Nanobody design against a VapC family toxin

One loop leucine stands out at this site, because all three binding loops (CDRs) of the starting nanobody touch it. It belongs to the target, a VapC family toxin from a type II toxin-antitoxin system of Chloroflexota.

Target sequence: MTNSSIVDWLIIDAGVGYAMSVMDAETTHLRAIIASKVSLGMRLGAPVLWRYELTSIFTKSLHFGLLSETSARQALELSGEIAITLYSPDDELVRQAYAWTLRLKRAAAYDSFYLALAQRLNCELWTTDHKLFQAAGVPWVRFVGGAIDDVPTQTAS

Starting nanobody: QVQLQESGGGLVQPGGSLRLSCAASGSFFSRKRFGWYRQDPGKGRELVALIRIDGSTDYAGSVKGRFTISRDNAKNTVYLEMSSLKPEDTAVYYCNAVILDGSHRILEFWGQGTQVTVSS

Predicted starting complex, target first:
Amino acid sequence: MTNSSIVDWLIIDAGVGYAMSVMDAETTHLRAIIASKVSLGMRLGAPVLWRYELTSIFTKSLHFGLLSETSARQALELSGEIAITLYSPDDELVRQAYAWTLRLKRAAAYDSFYLALAQRLNCELWTTDHKLFQAAGVPWVRFVGGAIDDVPTQTAS
Amino acid sequence: QVQLQESGGGLVQPGGSLRLSCAASGSFFSRKRFGWYRQDPGKGRELVALIRIDGSTDYAGSVKGRFTISRDNAKNTVYLEMSSLKPEDTAVYYCNAVILDGSHRILEFWGQGTQVTVSS
């Protein structure tokens, strides 16, 4: 740790939020690593879009029978207990998300708000979306959707 | 890639028992919802039994109390224990898996089916 008083941020996507909210054996290691980093002063952030996406993941999981009604409601409640700072889009964030979308040669800008926010805060983005990880192609985007042993050790401050 | 292979079908007398197995390939077995469906000739597939990622189950009313769905995460296998079989249980039985991928898309997979015939 440096002598700097810079706040250590981590941007997480909705897939990471889902992993933090649904108790399953394959995500136990990821949850433990995030909890450890938060206990050491790491702060979680996301675009406000994160809440919309995460809610949709829970209702989709219920609709297609992955979760029972009880488990989906429980996951929604747990997601509301995650200590996360949510950022509304301002004009600058919108412009940067637009630019990222063109750079990635994509049609939709939703994922690019996560990239733009992580870039603004000079921090990592952790994602369960392997295609986003590959398309971004930058060292500060980490894929955490693989095997438990593949969870990256954060090196950025 | 998920591949599903059913086994354990066959001919059985009314009142008999069978155990169907569905071997699943690929990663993240414990994050998949599995189901057994059956199909009569000339009809659509109907849900027989469902097991969710949290282990909770649902059954069609016509099989409740007679059929049990289970999963073995160590063997990557889903089972359907069928008891007190009736002629109306005769059908092709299909294993089904549903998963939410890392981009939060629903992916659905089907086995090729196994025939169960209940007759004297």

All structures are predictions, and every change in binding is computed from them rather than measured. Numbering is sequential, without an antibody scheme.

That leucine is the target's Leu66, met by binder residues Arg33, Ile53 and Val98. CDR3 also sets His104 against target Ala14, Gly15 and Ile57, while Ser30 in CDR1 hydrogen-bonds to target Glu26. Each design is built from, and compared with, the best so far, which we call the template.

1. Gly102Lys, in CDR3, sends computed binding sharply down. The glycine's backbone hydrogen-bonds to target Thr128, but with lysine the nanobody cannot be placed reliably. This spot may not accommodate a long side chain.

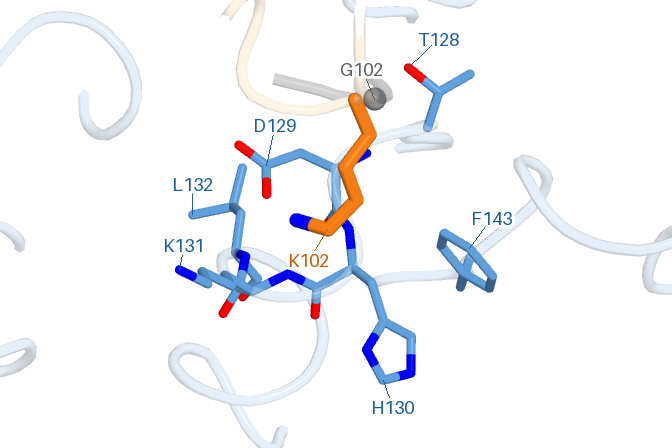
Gly102Lys laid onto the template's pose near target Thr128 and Lys131, with the old side chain gray, the new one orange and target residues blue. Here and below, any dashes link polar atoms that lie close in one sampled model; the text goes by what most predictions agree on, which may be fewer bonds.

2. Arg52Tyr and Ile53Leu, in CDR2, give a much lower predicted affinity. In the template, Arg52 lies along the target's Gly65 to Ser68 loop, and Ile53 pairs its backbone with that loop's Leu66. No trustworthy pose emerges, and neither change can be blamed alone.

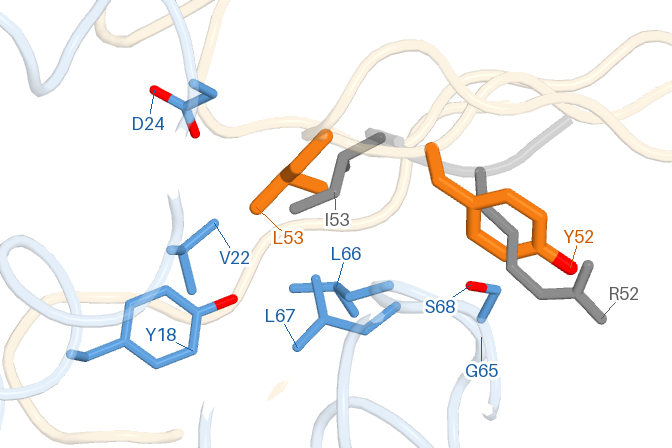
Arg52Tyr and Ile53Leu beside the target loop from Gly65 to Ser68.

3. With Gly102Leu, the modelled interaction gets far weaker. The backbone bond to target Thr128 survives, and leucine adds contact with target Thr128, Gly145 and Ile148, but the nanobody shifts. The extra packing apparently cannot make up for losing glycine's compactness or flexibility.

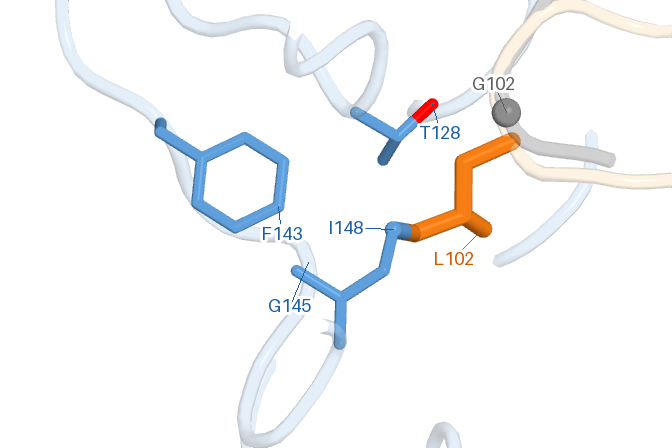
Gly102Leu among target Thr128, Gly145 and Ile148.

4. Phe28Val, Arg52Asn and Ile53Phe raise computed binding and give a new template. In CDR1, position 28 moves from target Gly146 to Ala147. Binder Asn52 touches only target Gly65, while Phe53 pairs its backbone with that glycine and rests on target Leu66. As the pose shifts, binder Arg33 loosens from this loop and Arg31 engages target Asp24 and the Leu66 backbone. The new backbone register may fit better, though no single change earns the credit.

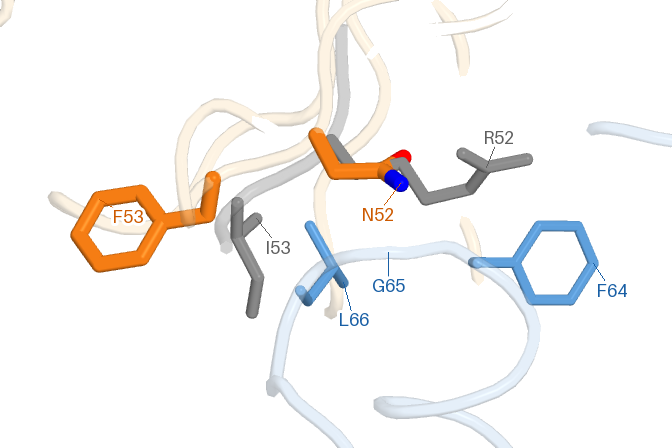
Arg52Asn and Ile53Phe by target Phe64, Gly65 and Leu66, with the old binder laid onto the new pose.

5. Arg105Trp, in CDR3, makes the design less likely to bind, by the model. The arginine sits near target Lys131, so removing its like charge might seem helpful. Tryptophan finds no lasting partner, however, and the contacts leave the loss unexplained.

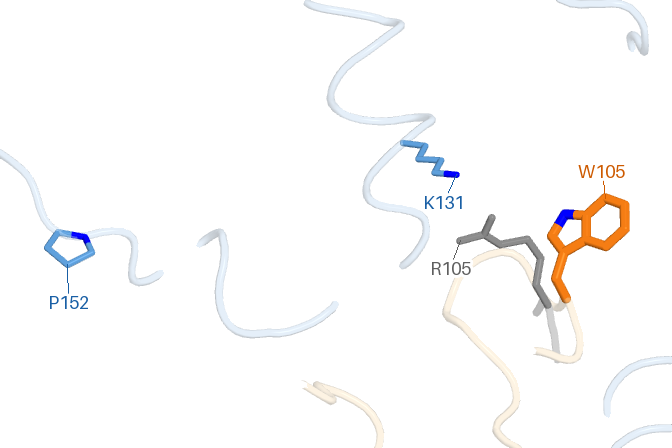
Arg105Trp near target Lys131 and Pro152.

6. Val28Phe and His104Phe strengthen the modelled interaction, and both enter the template. The restored Phe28 meets target Thr27 and Gly145. Binder Phe104 gives up histidine's hydrogen bond to target Gly15 but still covers Ala14, Gly15 and Ile57, adding Asp13. That largely nonpolar patch may prefer a hydrophobic side chain, although the changes are not separated. The pose also adjusts, bringing binder Phe29 onto target Gly15, Tyr18 and Thr128.

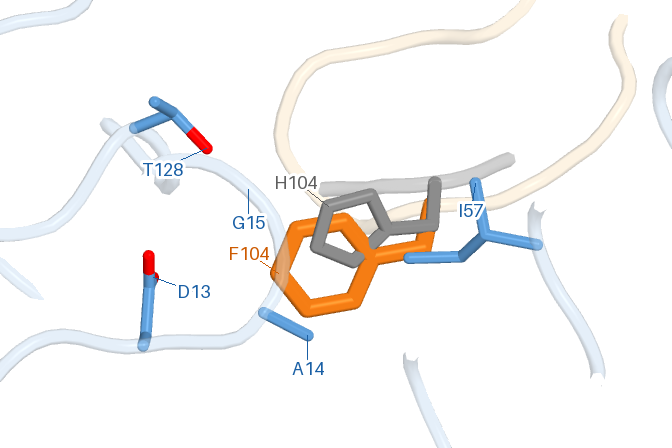
His104Phe against target Asp13, Ala14, Gly15 and Ile57.

7. Lys32Tyr with Gly102Leu leaves predicted affinity far lower. In the template, CDR1's Lys32 only grazes target Leu66, while Gly102 bonds to target Thr128. The new pose is too uncertain to read, but the result echoes the earlier glycine replacements.

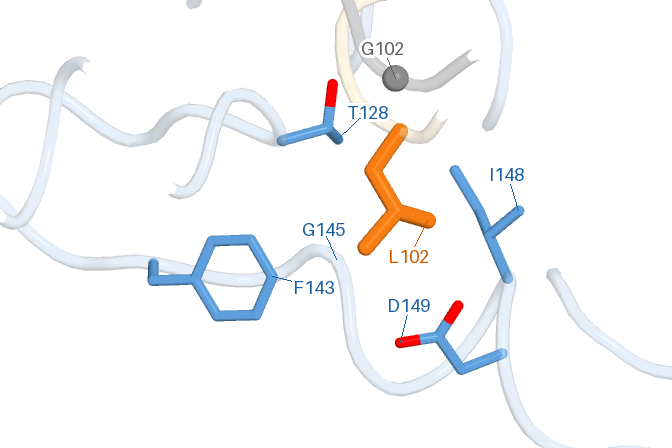
Gly102Leu near target Thr128, Phe143 and Ile148.

8. After Arg31Ile, Arg33Leu and Phe104Tyr, computed binding falls steeply, with no dependable pose. Isoleucine cannot keep binder Arg31's salt bridge to target Asp24, and tyrosine would bring a hydroxyl to the patch around target Ile57. Binder Arg33 makes only glancing contact beforehand. Any of the three changes could contribute.

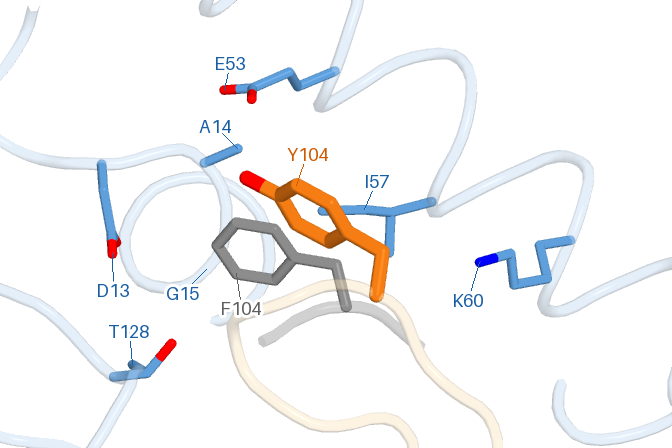
Phe104Tyr with target Asp13, Glu53, Ile57 and Lys60.

9. Phe29Arg, in CDR1, leaves predicted affinity about level, and the template stays. The ring's contacts with target Gly15, Tyr18 and Thr128 go, arginine merely brushes target Glu26, and binder Phe28 loses its packing too. Why this costs so little is unclear.

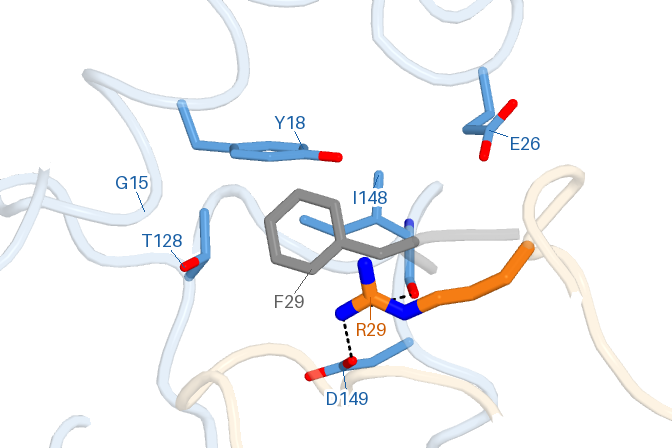
Phe29Arg near target Gly15, Tyr18, Glu26 and Thr128.

10. Phe29Asn, Phe104Val and Ile106Leu weaken the modelled interaction. Binder Asn29 hardly reaches the target. Val104 stays on the nonpolar patch and adds target Tyr18, but loses target Asp13 and the backbone bond to Lys60. Binder Leu106 keeps target Lys60 and Phe64 and adds Leu66. Valine may be too short, though it is not tested alone.

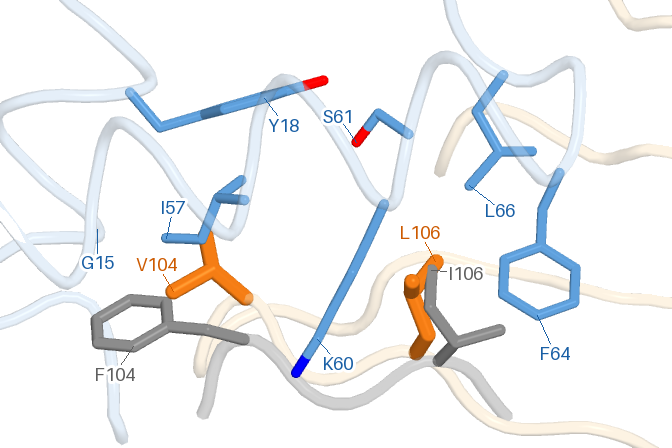
Phe104Val and Ile106Leu with target Tyr18, Ile57, Lys60 and Phe64.

11. With Phe29Arg, Arg31Asp and Arg105Lys, the design is far less likely to bind, by the model. Position 31 trades its salt bridge to target Asp24 and its bond to the Leu66 backbone for a negative charge near target Glu26. Binder Lys105 holds no stable contact. Since Phe29Arg alone is neutral, the charge reversal is a plausible cause, though not an isolated one.

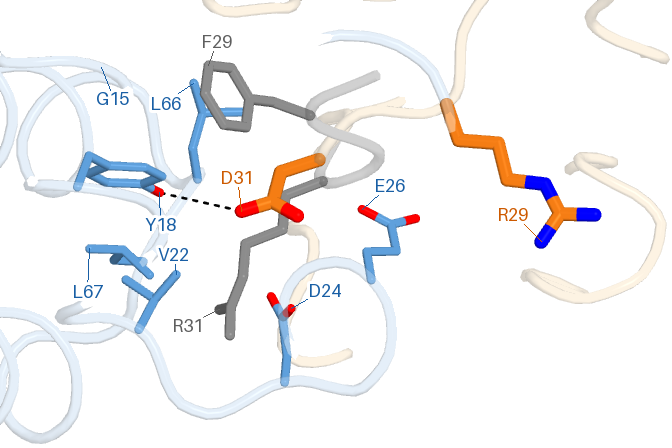
Arg31Asp and Phe29Arg near target Tyr18, Asp24, Glu26 and Leu66.

12. Phe28His and Phe104Ile bring computed binding far down. Binder His28 only skims the surface, and Ile104 keeps target Ala14, Gly15 and Ile57 but loses Asp13 and Lys60. The nanobody shifts, and its Phe29 loses its packing. A new salt bridge from binder Arg31 to target Glu26 evidently does not compensate.

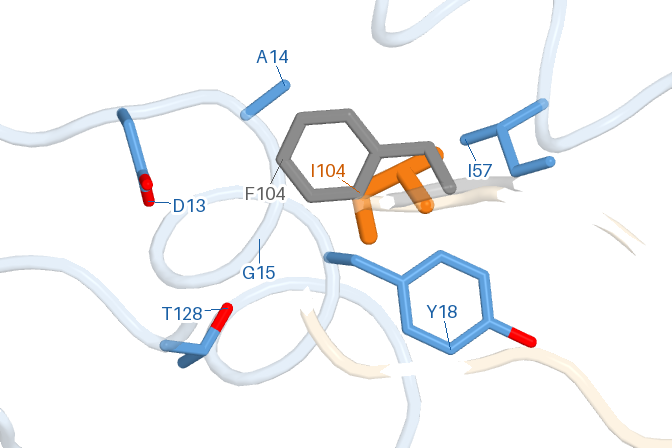
Phe104Ile beside target Ala14, Gly15 and Ile57.

13. For Ser103Phe, in CDR3, predicted affinity is much lower. Either side chain touches target Asp129, but binder Leu100 now loses target Ile57 and binder Phe104 loses target Asp13. A bulky ring probably suits the acidic neighbour poorly and disturbs the loop.

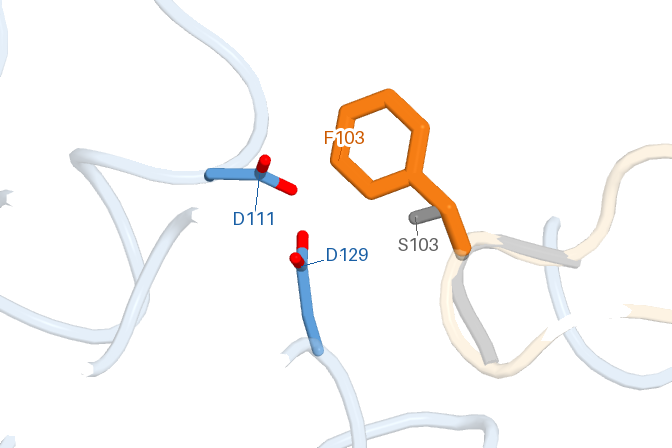
Ser103Phe near target Asp111 and Asp129.

14. Lys32Leu makes the modelled interaction far weaker. The lysine scarcely reaches target Leu66, and leucine has no steady partner. Yet the pose moves, and binder Phe28 and Phe29 both lose contacts, suggesting that the lysine helps position CDR1 indirectly.

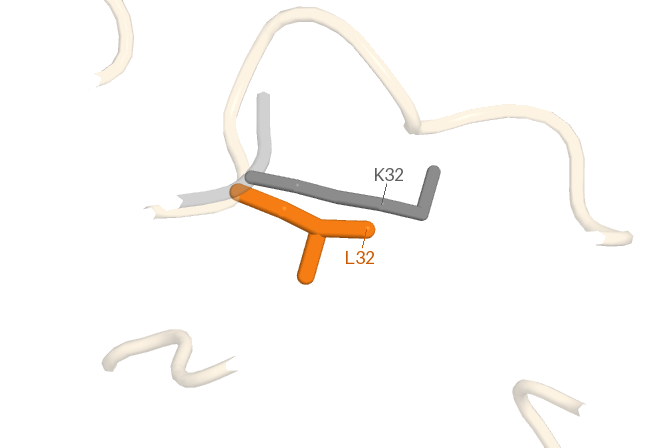
Lys32Leu, with the old binder laid onto the new pose and no target residue close enough to draw.

15. Phe28Leu, Asn52Arg and Phe53Ile lower computed binding. Positions 52 and 53 regain their starting contacts, including the backbone pairing with target Leu66. Binder Leu28 moves to target Ala147 and Asp149, and the shifted pose gains polar contacts while binder Phe29 loses its packing. This fits a preference for the template's CDR2, but Phe28Leu could also be responsible.

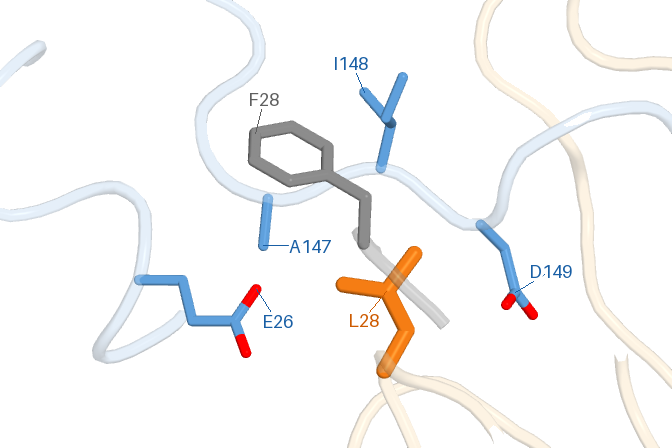
Phe28Leu near target Ala147 and Asp149, with the old binder laid onto the new pose.

16. Phe104Leu gives a higher predicted affinity and joins the template. Leucine keeps target Ala14, Gly15 and Ile57 while giving up Asp13 and the backbone bond to Lys60, and binder Phe29 gains target Ala19. Hydrophobic fit seems to matter more here than that hydrogen bond.

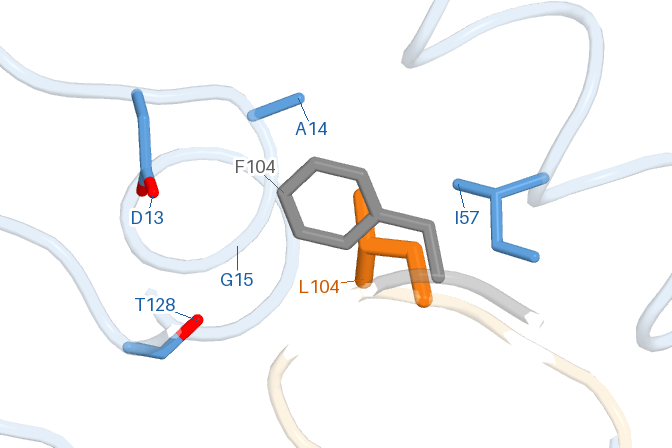
Phe104Leu with target Asp13, Ala14, Gly15 and Ile57.

17. With Leu100Val, in CDR3, computed binding is essentially unchanged, so the template keeps leucine. Both side chains lie against target Tyr18 and Ile57, and nearby contacts are exchanged. The smaller hydrophobic residue appears sufficient.

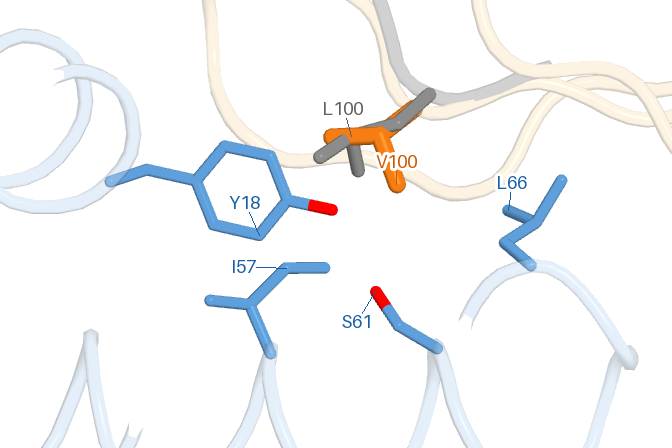
Leu100Val beside target Tyr18 and Ile57.

18. Gly102Glu lowers predicted affinity. The backbone bond to target Thr128 remains, and binder Ser103 swaps packing for a hydrogen bond with target Asp129. These contacts do not explain the drop, but positive, nonpolar and negative replacements all lose, which points to a need for glycine's size or backbone freedom.

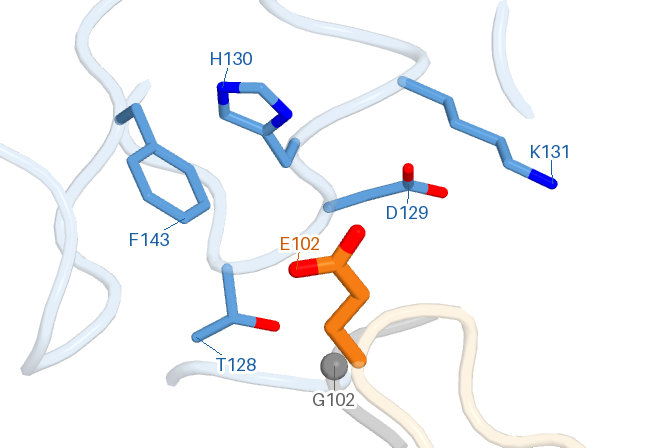
Gly102Glu near target Thr128, Asp129 and Lys131.

The best overall is design 16, which differs from the start by Arg52Asn, Ile53Phe and His104Leu. Its predicted affinity is far higher, and its interface is modelled with confidence.

Final nanobody: QVQLQESGGGLVQPGGSLRLSCAASGSFFSRKRFGWYRQDPGKGRELVALINFDGSTDYAGSVKGRFTISRDNAKNTVYLEMSSLKPEDTAVYYCNAVILDGSLRILEFWGQGTQVTVSS

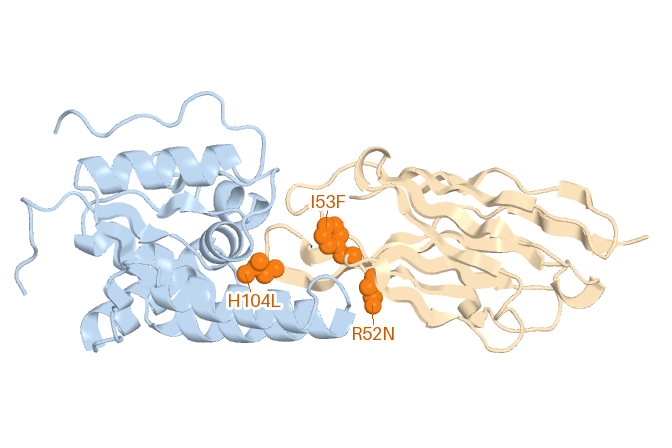
The final complex, with the target pale blue, the binder pale orange and the side chains that differ from the start as orange spheres.

The predictions favor a binder that covers the target's Ala14, Gly15, Tyr18 and Ile57 with nonpolar CDR3 side chains: leucine at 104, and leucine or valine at 100. Binder Val98 and Ile106 extend that cover to target Phe64. Along the target's Gly65 and Leu66, they favor Asn52 with Phe53, a pair only tested together. In CDR1, Arg31 supplies a positive charge for target Asp24, Ser30 bonds to target Glu26, and Phe28 adds packing, whereas Phe29 can give way to arginine.

The predictions argue against replacing binder Gly102 or putting a bulky ring at 103 and, less directly, against an acid at 31 or valine or isoleucine at 104. They also favor keeping binder Lys32 and Arg105, whose replacement costs computed binding even though neither makes an obviously useful contact.